Side-chain replacements at an antibody interface with an AraC-type domain protein

A loop threonine is the most distinctive residue of this site, because both chains of the starting antibody reach it with backbone hydrogen bonds. It belongs to the target, an AraC-type arabinose-binding/dimerisation domain-containing protein from a marine sediment metagenome. The binder is an antibody Fv with a heavy chain (HC) and a light chain (LC). All complexes described here are modelled, and the binding outcomes drawn from them are predictions, not measurements.

Target sequence: MSEKSLYFIVPIDLAKKRTTSSPHEFSTTKDYLFVLSLTGTAEISINNGDFFSLQAGMRILLEKDERKNIEITNNSQPGKCLTVFLGTRGKCESALSG

Starting Fv: VH: QVQLVQSGAEVKKPGSSVKVSCKASGGTFSEYDISWVRQAPGQGLEWMGGIDPEYGDTNYAQKFQGRVTITADESTSTAYMELSSLRSEDTAVYYCAREWDYVGVLLGLDIWGQGTMVTVSS VL: DIQMTQSPSTLSASVGDRVTITCRASQSISDRLAWYQQKPGKAPKLLIYKASTLESGVPSRFSGSGSGTEFTLTISSLQPDDFATYYCQQIRSAPLTFGGGTKVEIK

Predicted structure:
Amino acid sequence: MSEKSLYFIVPIDLAKKRTTSSPHEFSTTKDYLFVLSLTGTAEISINNGDFFSLQAGMRILLEKDERKNIEITNNSQPGKCLTVFLGTRGKCESALSG
Amino acid sequence: QVQLVQSGAEVKKPGSSVKVSCKASGGTFSEYDISWVRQAPGQGLEWMGGIDPEYGDTNYAQKFQGRVTITADESTSTAYMELSSLRSEDTAVYYCAREWDYVGVLLGLDIWGQGTMVTVSS
Amino acid sequence: DIQMTQSPSTLSASVGDRVTITCRASQSISDRLAWYQQKPGKAPKLLIYKASTLESGVPSRFSGSGSGTEFTLTISSLQPDDFATYYCQQIRSAPLTFGGGTKVEIK
């Protein structure tokens, strides 16, 4: 069985408006989410929870049941981007510092 | 300050189509999504679908999928809802409403059009 | 699809009464719930968003509570202007479904 990637770097273009009825939605097997950069504004919900504002440098540890329904919303923001790092804590901290 | 003004009442025969307009004024038309909601006489509110006016993306309730078409024209700040293959149970007041949000997180339908009565009878 | 069950369907009350209307979601919607008031021949009017936050201009006798699957709208002391039909709506995900409505009538 081949091993999946240690981490993903996911750029999310914020030009198109995303609402709670049509969010940027994903699941992950990773336990660590890091906001590498955010040049605009965006909100995140984890596991169908409340929405809260993302900020660059924000670190989120994901419990096993929190990895299934991650949703991101944003206003229309041409030229703005959100870049998210998804990885395994520990291994990813070494990769980010290197 | 934003107002939504809908087209007038319509009387239609079964099997035909109806197209209701919703003209926005007092704001930037493409900043907010538009919902369409209907209400049969003496009945509750029923969400039909919505549109992102900037990109033209739509979302429809399953009940109306295949019969409803929602469109928007940015140049006239007008959204449209067209319902085809009309039946008597489609007799209702049809509303457009602005989807109010904070950074994409929906809060509610804060501004409503006055409603358009559509009567389907032979 | 998320189903919204609203109760009661009709409620008879007198001016001054405390009125409570409930709304139940078929799955968790967090605090993504709005309440509307509708009078005959008029469009609905947004009363409450985020389950408990009053819209501008709404009298303080209105309040909302709840999170997850169970929500309530309370009118602490019913006024003549409050005889209307009230709807909840989940706005967590499309389709943005409404409850069946509660008609508040004069006793």

Numbering is sequential along each chain and follows no antibody convention. In the starting model, CDR-H3 lies against target T19 and T20 and a neighbouring surface that includes E43, F51 and N74. HC aspartates pair with target K16 and K17, while LC R92 forms a salt bridge with target E71. Each trial modifies the current lead, initially the starting Fv, and is compared with it.

Trial 1. The predicted affinity for LC I91->K shows no real departure from the current lead. This CDR-L3 residue hydrogen-bonds to target T20 through its backbone, and lysine keeps that bond. A contact made by the main chain can be indifferent to the side chain, which probably explains why a charged residue can stand in for a hydrophobic one. The replacement is not carried forward.

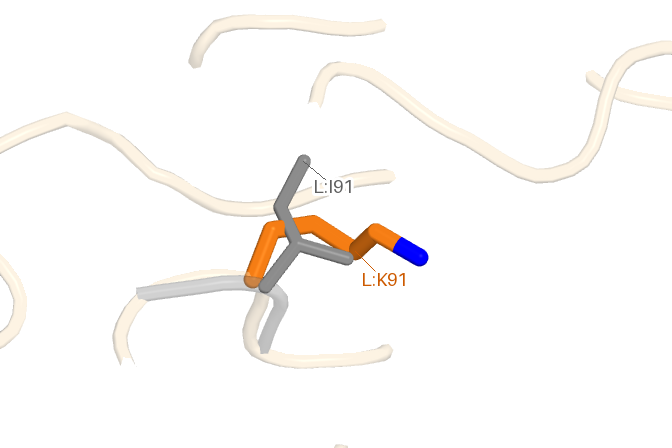
LC I91->K, with the old side chain gray and the new one orange; target residues are blue in close-ups, but none is near enough to be drawn here. Each close-up shows one of several predicted models, with close polar atoms joined by dashes; only those that persist from model to model count as bonds in the text.

Trial 2. Our calculations indicate that HC Y55->E disfavors complex formation with the target. The CDR-H2 tyrosine rests against target K16, whereas the glutamate variant cannot be placed reliably. An acid beside a lysine may look attractive, but K16 already pairs with HC D57. The ring plausibly offers a surface for the lysine's aliphatic stem that glutamate cannot supply, and the tyrosine stays.

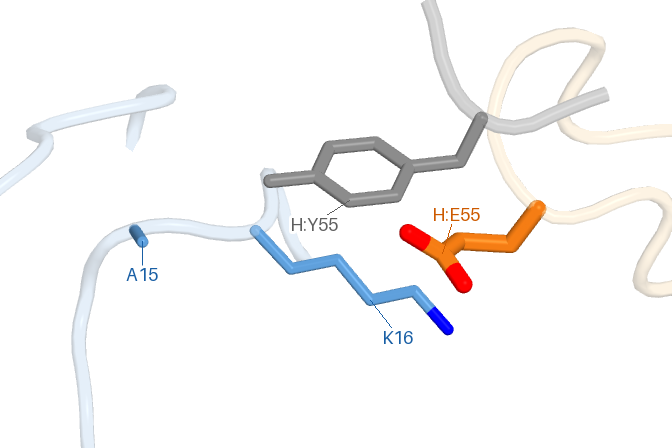
HC Y55->E beside target A15 and K16.

Trial 3. For HC D101->E together with LC S93->M, the predicted consequence is much worse binding. In the current lead, HC D101 of CDR-H3 forms a salt bridge with target K17, and LC S93 of CDR-L3 only grazes target T20. The variant has no dependable bound geometry. Glutamate keeps the charge but may carry it too far, or methionine may crowd the target loop. The two effects cannot be separated, and neither replacement is kept.

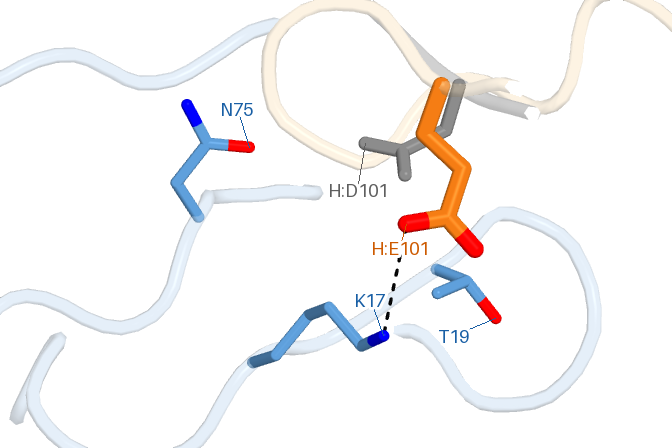
HC D101->E with target K17, T19 and N75.

Trial 4. Binding is evaluated for HC L106->Y, which is predicted to hurt it severely. This CDR-H3 leucine lies against target T19 while its backbone hydrogen-bonds to target T20. With tyrosine, the arrangement of the complex becomes uncertain. A larger, rigid ring may not fit where leucine does, and could displace the backbone bond as well. The current lead stands.

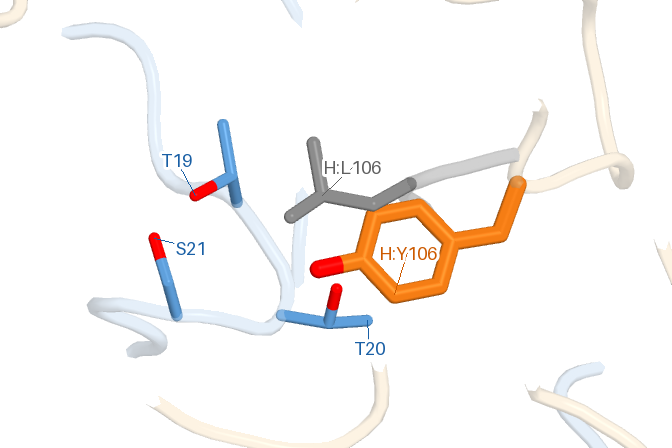
HC L106->Y laid onto the earlier design's pose, with target T19, T20 and S21.

Trial 5. With HC L106->A applied, binding to the target is expected to be greatly reduced. Alanine could in principle keep the backbone bond to target T20, but it offers little surface to target T19, and no trustworthy complex emerges. Since both a larger and a smaller residue fare badly, the position appears to need leucine's particular size and shape. Leucine is retained.

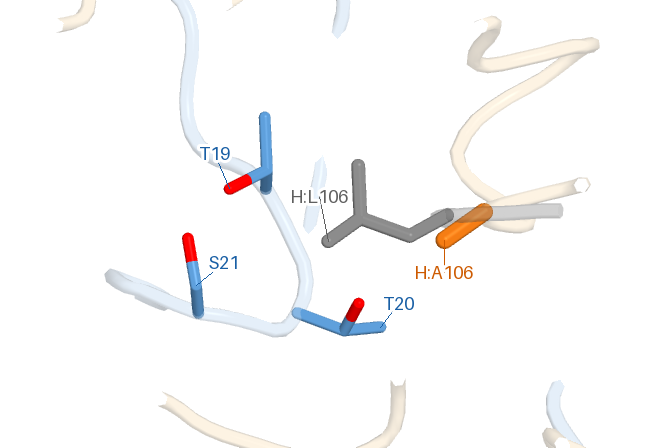
HC L106->A superimposed on the earlier design's pose, beside target T19, T20 and S21.

Trial 6. The predicted affinity for HC Y32->Q, G104->Y and V105->L shows a steep decline from the current lead. Beforehand, HC Y32 of CDR-H1 brushes target K17, HC G104 shares a main-chain hydrogen bond with target T20, and HC V105 nestles among target T20, E43 and F51. The variant's contacts cannot be assigned. Enlarging adjacent CDR-H3 residues could overfill a close-fitting region, although no single replacement can be blamed. All are discarded.

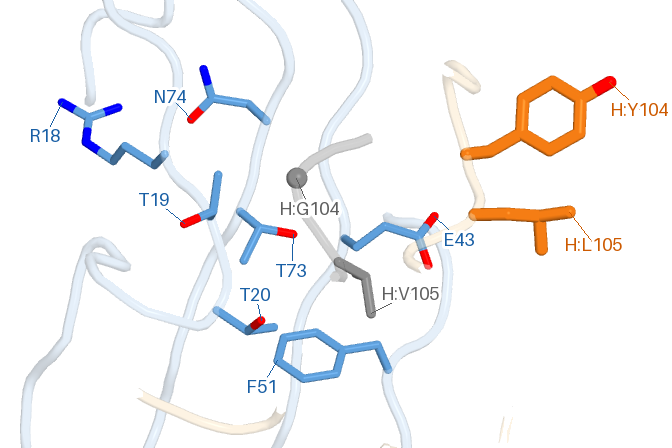
HC G104->Y and V105->L laid onto the earlier design's pose, among target residues including T20, E43 and F51.

Trial 7. Our calculations indicate that HC Y55->D, G104->S and L106->P together strongly disfavor complex formation. The original residues supply packing against target K16 and T19 and backbone bonds to target T20, and the variant finds no well-defined placement. Proline lacks an amide hydrogen and restricts the backbone, serine is less flexible than glycine, and aspartate removes the aromatic surface. Any of these could contribute, and the current lead is unchanged.

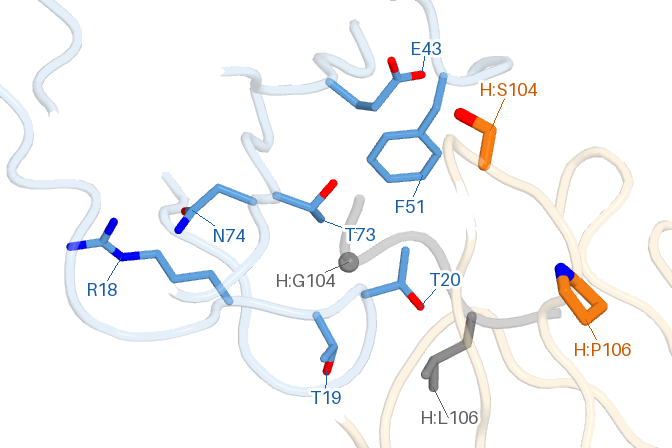
HC G104->S and L106->P overlaid on the earlier design's pose, with target residues including R18, T19 and T20.

Trial 8. For HC T28->S, the predicted consequence is improved binding. Neither threonine nor serine makes a persistent target contact at this CDR-H1 position, so the contacts do not explain the gain. Losing a methyl group while keeping the hydroxyl might alter the loop's conformational preferences, but that is conjecture. The variant becomes the current lead.

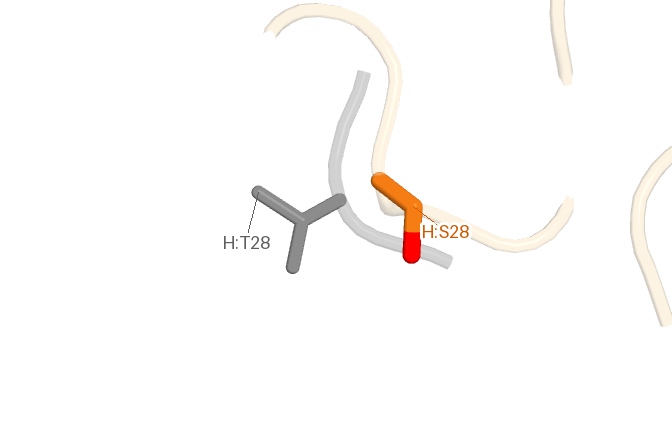
HC T28->S, with no target residue near enough to be drawn.

Trial 9. Binding is evaluated for HC Y55->W with L106->R, a pair predicted to hurt it greatly. The tyrosine lies against target K16 and the leucine against target T19, but their successors cannot be located with confidence. Tryptophan remains aromatic while adding bulk, and arginine brings positive charge toward a target loop that already carries K16, K17 and R18. The loss agrees with the earlier sensitivity of HC L106 without isolating it. Neither replacement is adopted.

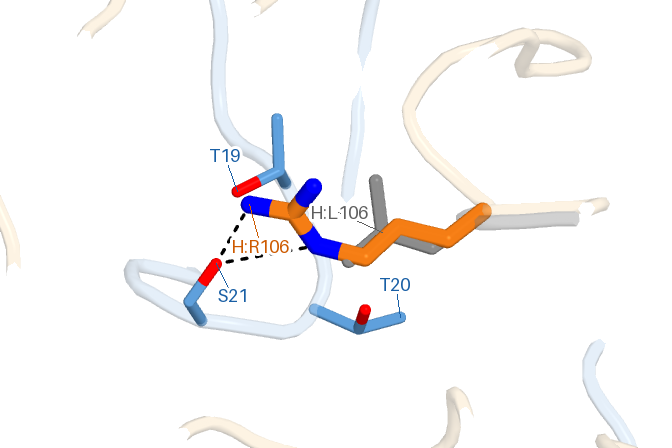
HC L106->R with target T19, T20 and S21.

Trial 10. With HC E99->D, HC G104->Y and LC S93->G applied, binding is expected to be sharply reduced. HC E99 in CDR-H3 and LC S93 make only marginal contact with target S21 and T20, respectively, whereas HC G104 bonds to the backbone of target T20. The modelled variant settles on no clear binding mode. An aromatic ring in place of glycine is a plausible obstruction, though the other changes may also disturb their loops. The set is dropped.

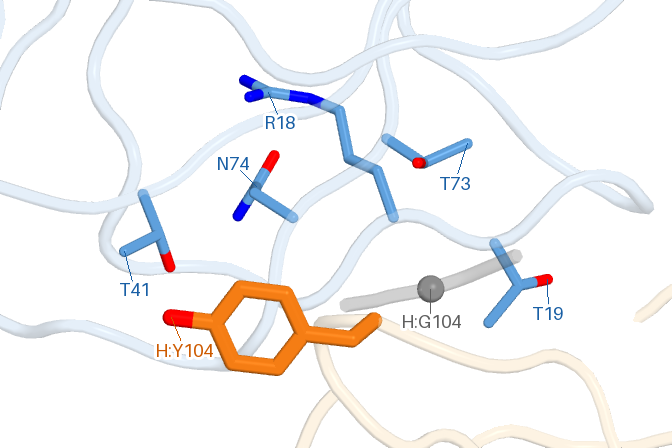
HC G104->Y laid onto the earlier design's pose, with target R18, T19, T41, T73 and N74.

Trial 11. The predicted affinity for LC S30->A, D31->N and R32->L shows an improvement over the current lead. Within CDR-L1, alanine gives up the serine's hydrogen bond to target D50 and only skims target N48, G49 and D50. Asparagine removes a negative charge that sat close to that same aspartate. Leucine packs against target F51, where arginine had no lasting contact. Relief of repulsion and new hydrophobic packing probably outweigh the lost bond, but the credit belongs to the group. All three enter the current lead.

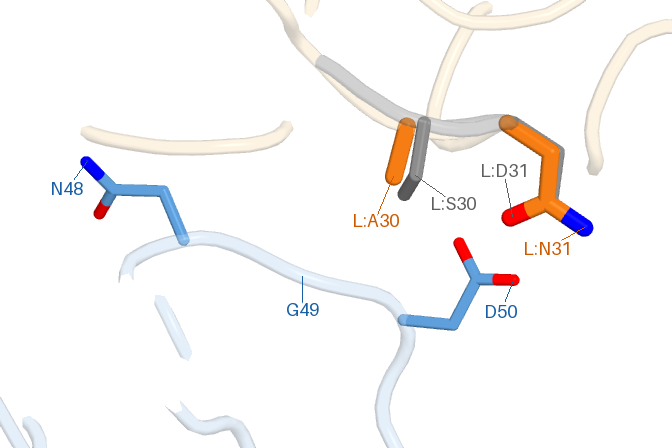
LC S30->A and D31->N beside target N48, G49 and D50.

Trial 12. Our calculations indicate that HC V103->G with G104->N heavily disfavors complex formation. The valine fits against target T41, A42 and E43, and its backbone bonds to target T73 and N74, while the neighbouring glycine bonds to target T20. No reliable geometry is obtained after the change. The pair removes a branched side chain from a packing site and adds a side chain where there was none, which may unsettle this whole stretch of CDR-H3. Both are rejected.

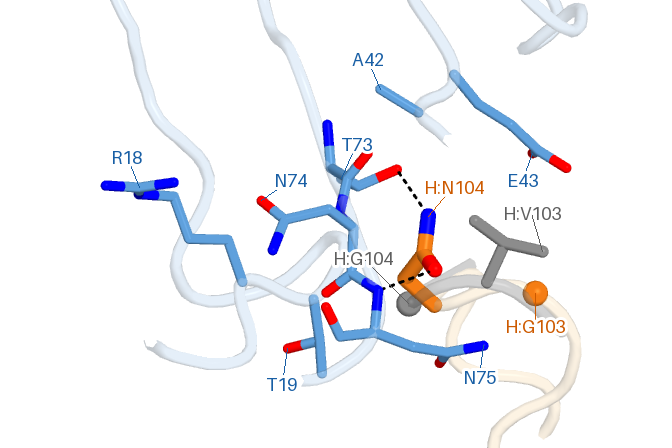
HC V103->G and G104->N among target residues including T19, A42, E43, T73 and N74.

Trial 13. For HC E54->F, Y55->L and L106->N, the predicted consequence is far weaker binding. In the current lead, HC E54 lightly touches target S76, while HC Y55 and L106 lean on target K16 and T19. The variant's position on the target is unresolved. CDR-H2 becomes more hydrophobic opposite polar residues, and CDR-H3 trades a nonpolar packing group for an amide. Either mismatch might account for the loss, and nothing is carried forward.

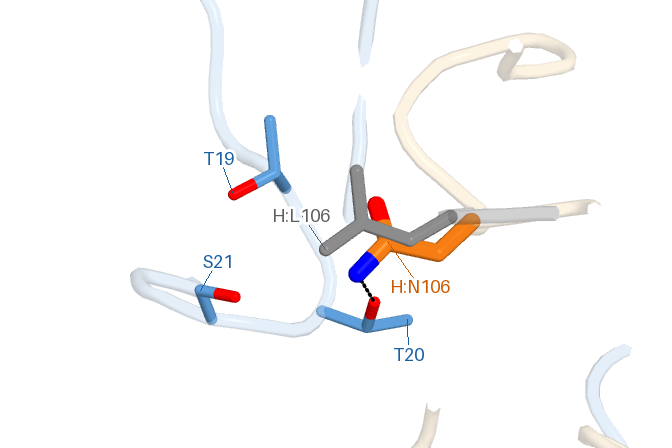
HC L106->N beside target T19, T20 and S21.

Trial 14. Binding is evaluated for LC L96->F, which is predicted neither to help nor to hurt appreciably. The CDR-L3 leucine scarcely reaches target S21, and phenylalanine makes fuller contact with it. Covering a small polar residue with a ring may yield little hydrophobic benefit, so added contact need not mean a better design. The current lead keeps leucine.

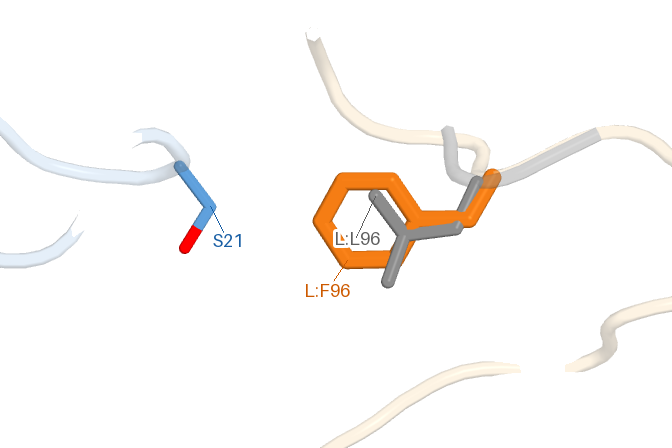
LC L96->F next to target S21.

Trial 15. With HC Y102->G and LC L96->A applied, binding is expected to be much reduced. The CDR-H3 tyrosine lies against target E43, and the LC leucine has slight contact with target S21. The trimmed variant cannot be positioned with any certainty. Glycine removes the ring's packing surface and may loosen the loop, while alanine could leave a cavity. Their shares are unknown, and neither is kept.

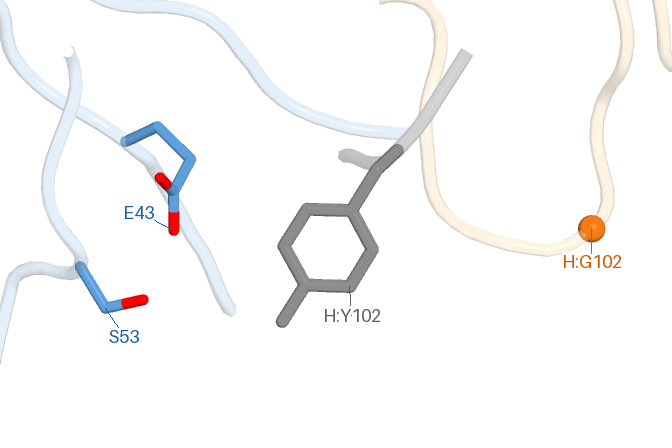
HC Y102->G superimposed on the earlier design's pose, with target E43 and S53.

Trial 16. The predicted affinity for HC Y32->H and D33->N shows a gain over the current lead. At HC position 32, neither the tyrosine of this lead nor histidine holds a steady target contact. At position 33, aspartate grazes target T19, and asparagine grazes both K17 and T19. Such faint contacts do not explain the result, and an indirect effect of CDR-H1 on nearby loops is only a possibility. Both replacements join the current lead.

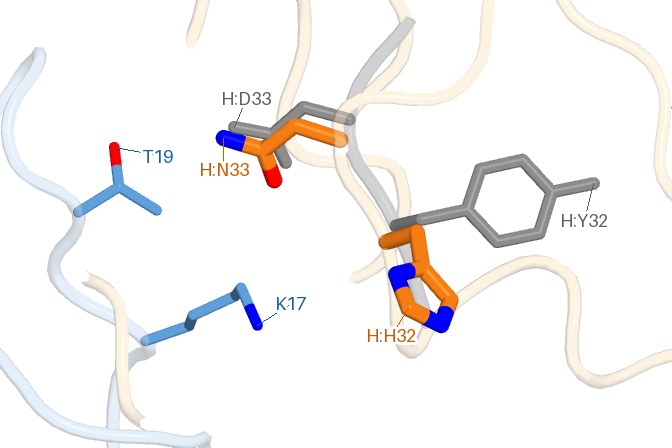
HC Y32->H and D33->N with target K17 and T19.

Trial 17. Our calculations indicate that HC N33->T with G104->Q strongly disfavors complex formation. The asparagine has only glancing contact with target K17 and T19, whereas the glycine makes the main-chain bond to target T20. The variant yields no convincing bound arrangement. Glutamine may prevent the two backbones from approaching closely, consistent with every other trial that alters HC G104, although that residue is never replaced alone. The current lead is retained.

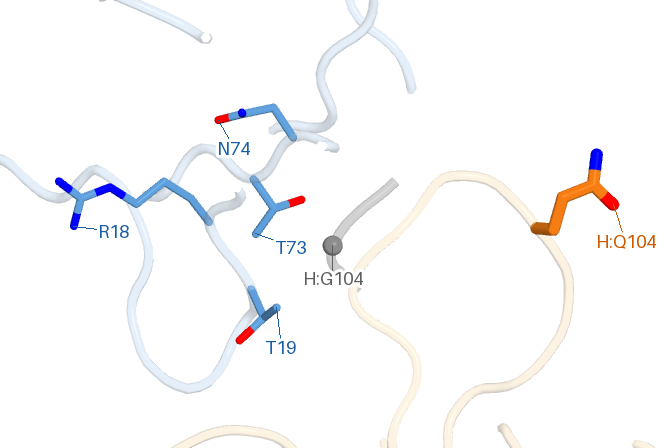
HC G104->Q laid onto the earlier design's pose, with target R18, T19, T73 and N74.

The best design overall is the lead established in trial 16, and its predicted binding is far better than that of the starting Fv. It carries HC T28->S, Y32->H and D33->N together with LC S30->A, D31->N and R32->L. Its interface is modelled with confidence, and its CDR-H3 sequence is unchanged.

Final Fv: VH: QVQLVQSGAEVKKPGSSVKVSCKASGGSFSEHNISWVRQAPGQGLEWMGGIDPEYGDTNYAQKFQGRVTITADESTSTAYMELSSLRSEDTAVYYCAREWDYVGVLLGLDIWGQGTMVTVSS VL: DIQMTQSPSTLSASVGDRVTITCRASQSIANLLAWYQQKPGKAPKLLIYKASTLESGVPSRFSGSGSGTEFTLTISSLQPDDFATYYCQQIRSAPLTFGGGTKVEIK

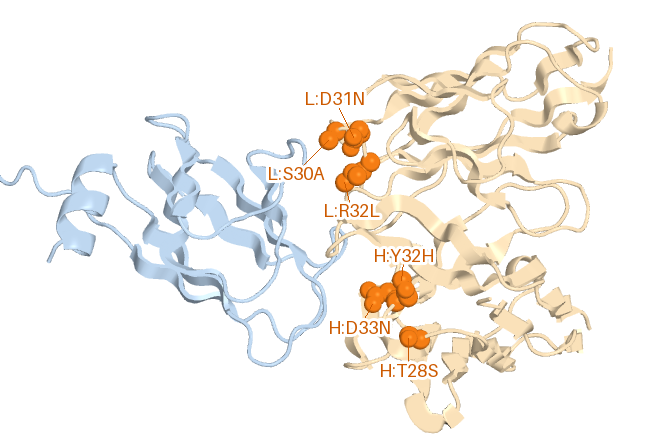
The whole final complex, with the target pale blue, the binder pale orange and the side chains that differ from the start as orange spheres.

The predictions favor a binder whose CDR-H3 fits closely between target T19 and T20 and the surface around target E43 and N74. That segment has an aromatic residue at HC 102, compact valines at 103 and 105, glycine at 104 and leucine at 106. The evidence is most direct for the leucine, since the others change only in combinations. Around this core, the favored model places HC Y55 and D57 against target K16, HC D101 against target K17, and HC E54 at target S76. LC R92 pairs with target E71 and LC A94 rests on target S21, although these positions, like HC D57, are untested.

The predicted gains lie at the periphery. In CDR-L1, the calculations favor a combination of neutral residues near target D50 and a hydrophobic side chain against target F51. In CDR-H1, they favor HC S28 and the H32 and N33 pair, for reasons the contacts leave open. Lysine at LC 91 and phenylalanine at LC 96 are tolerated without benefit. The predictions argue against exchanging HC Y55 for an acid, altering the size or polarity of HC L106, and combinations that strip the side chain from HC 102 or 103 or add one at HC 104.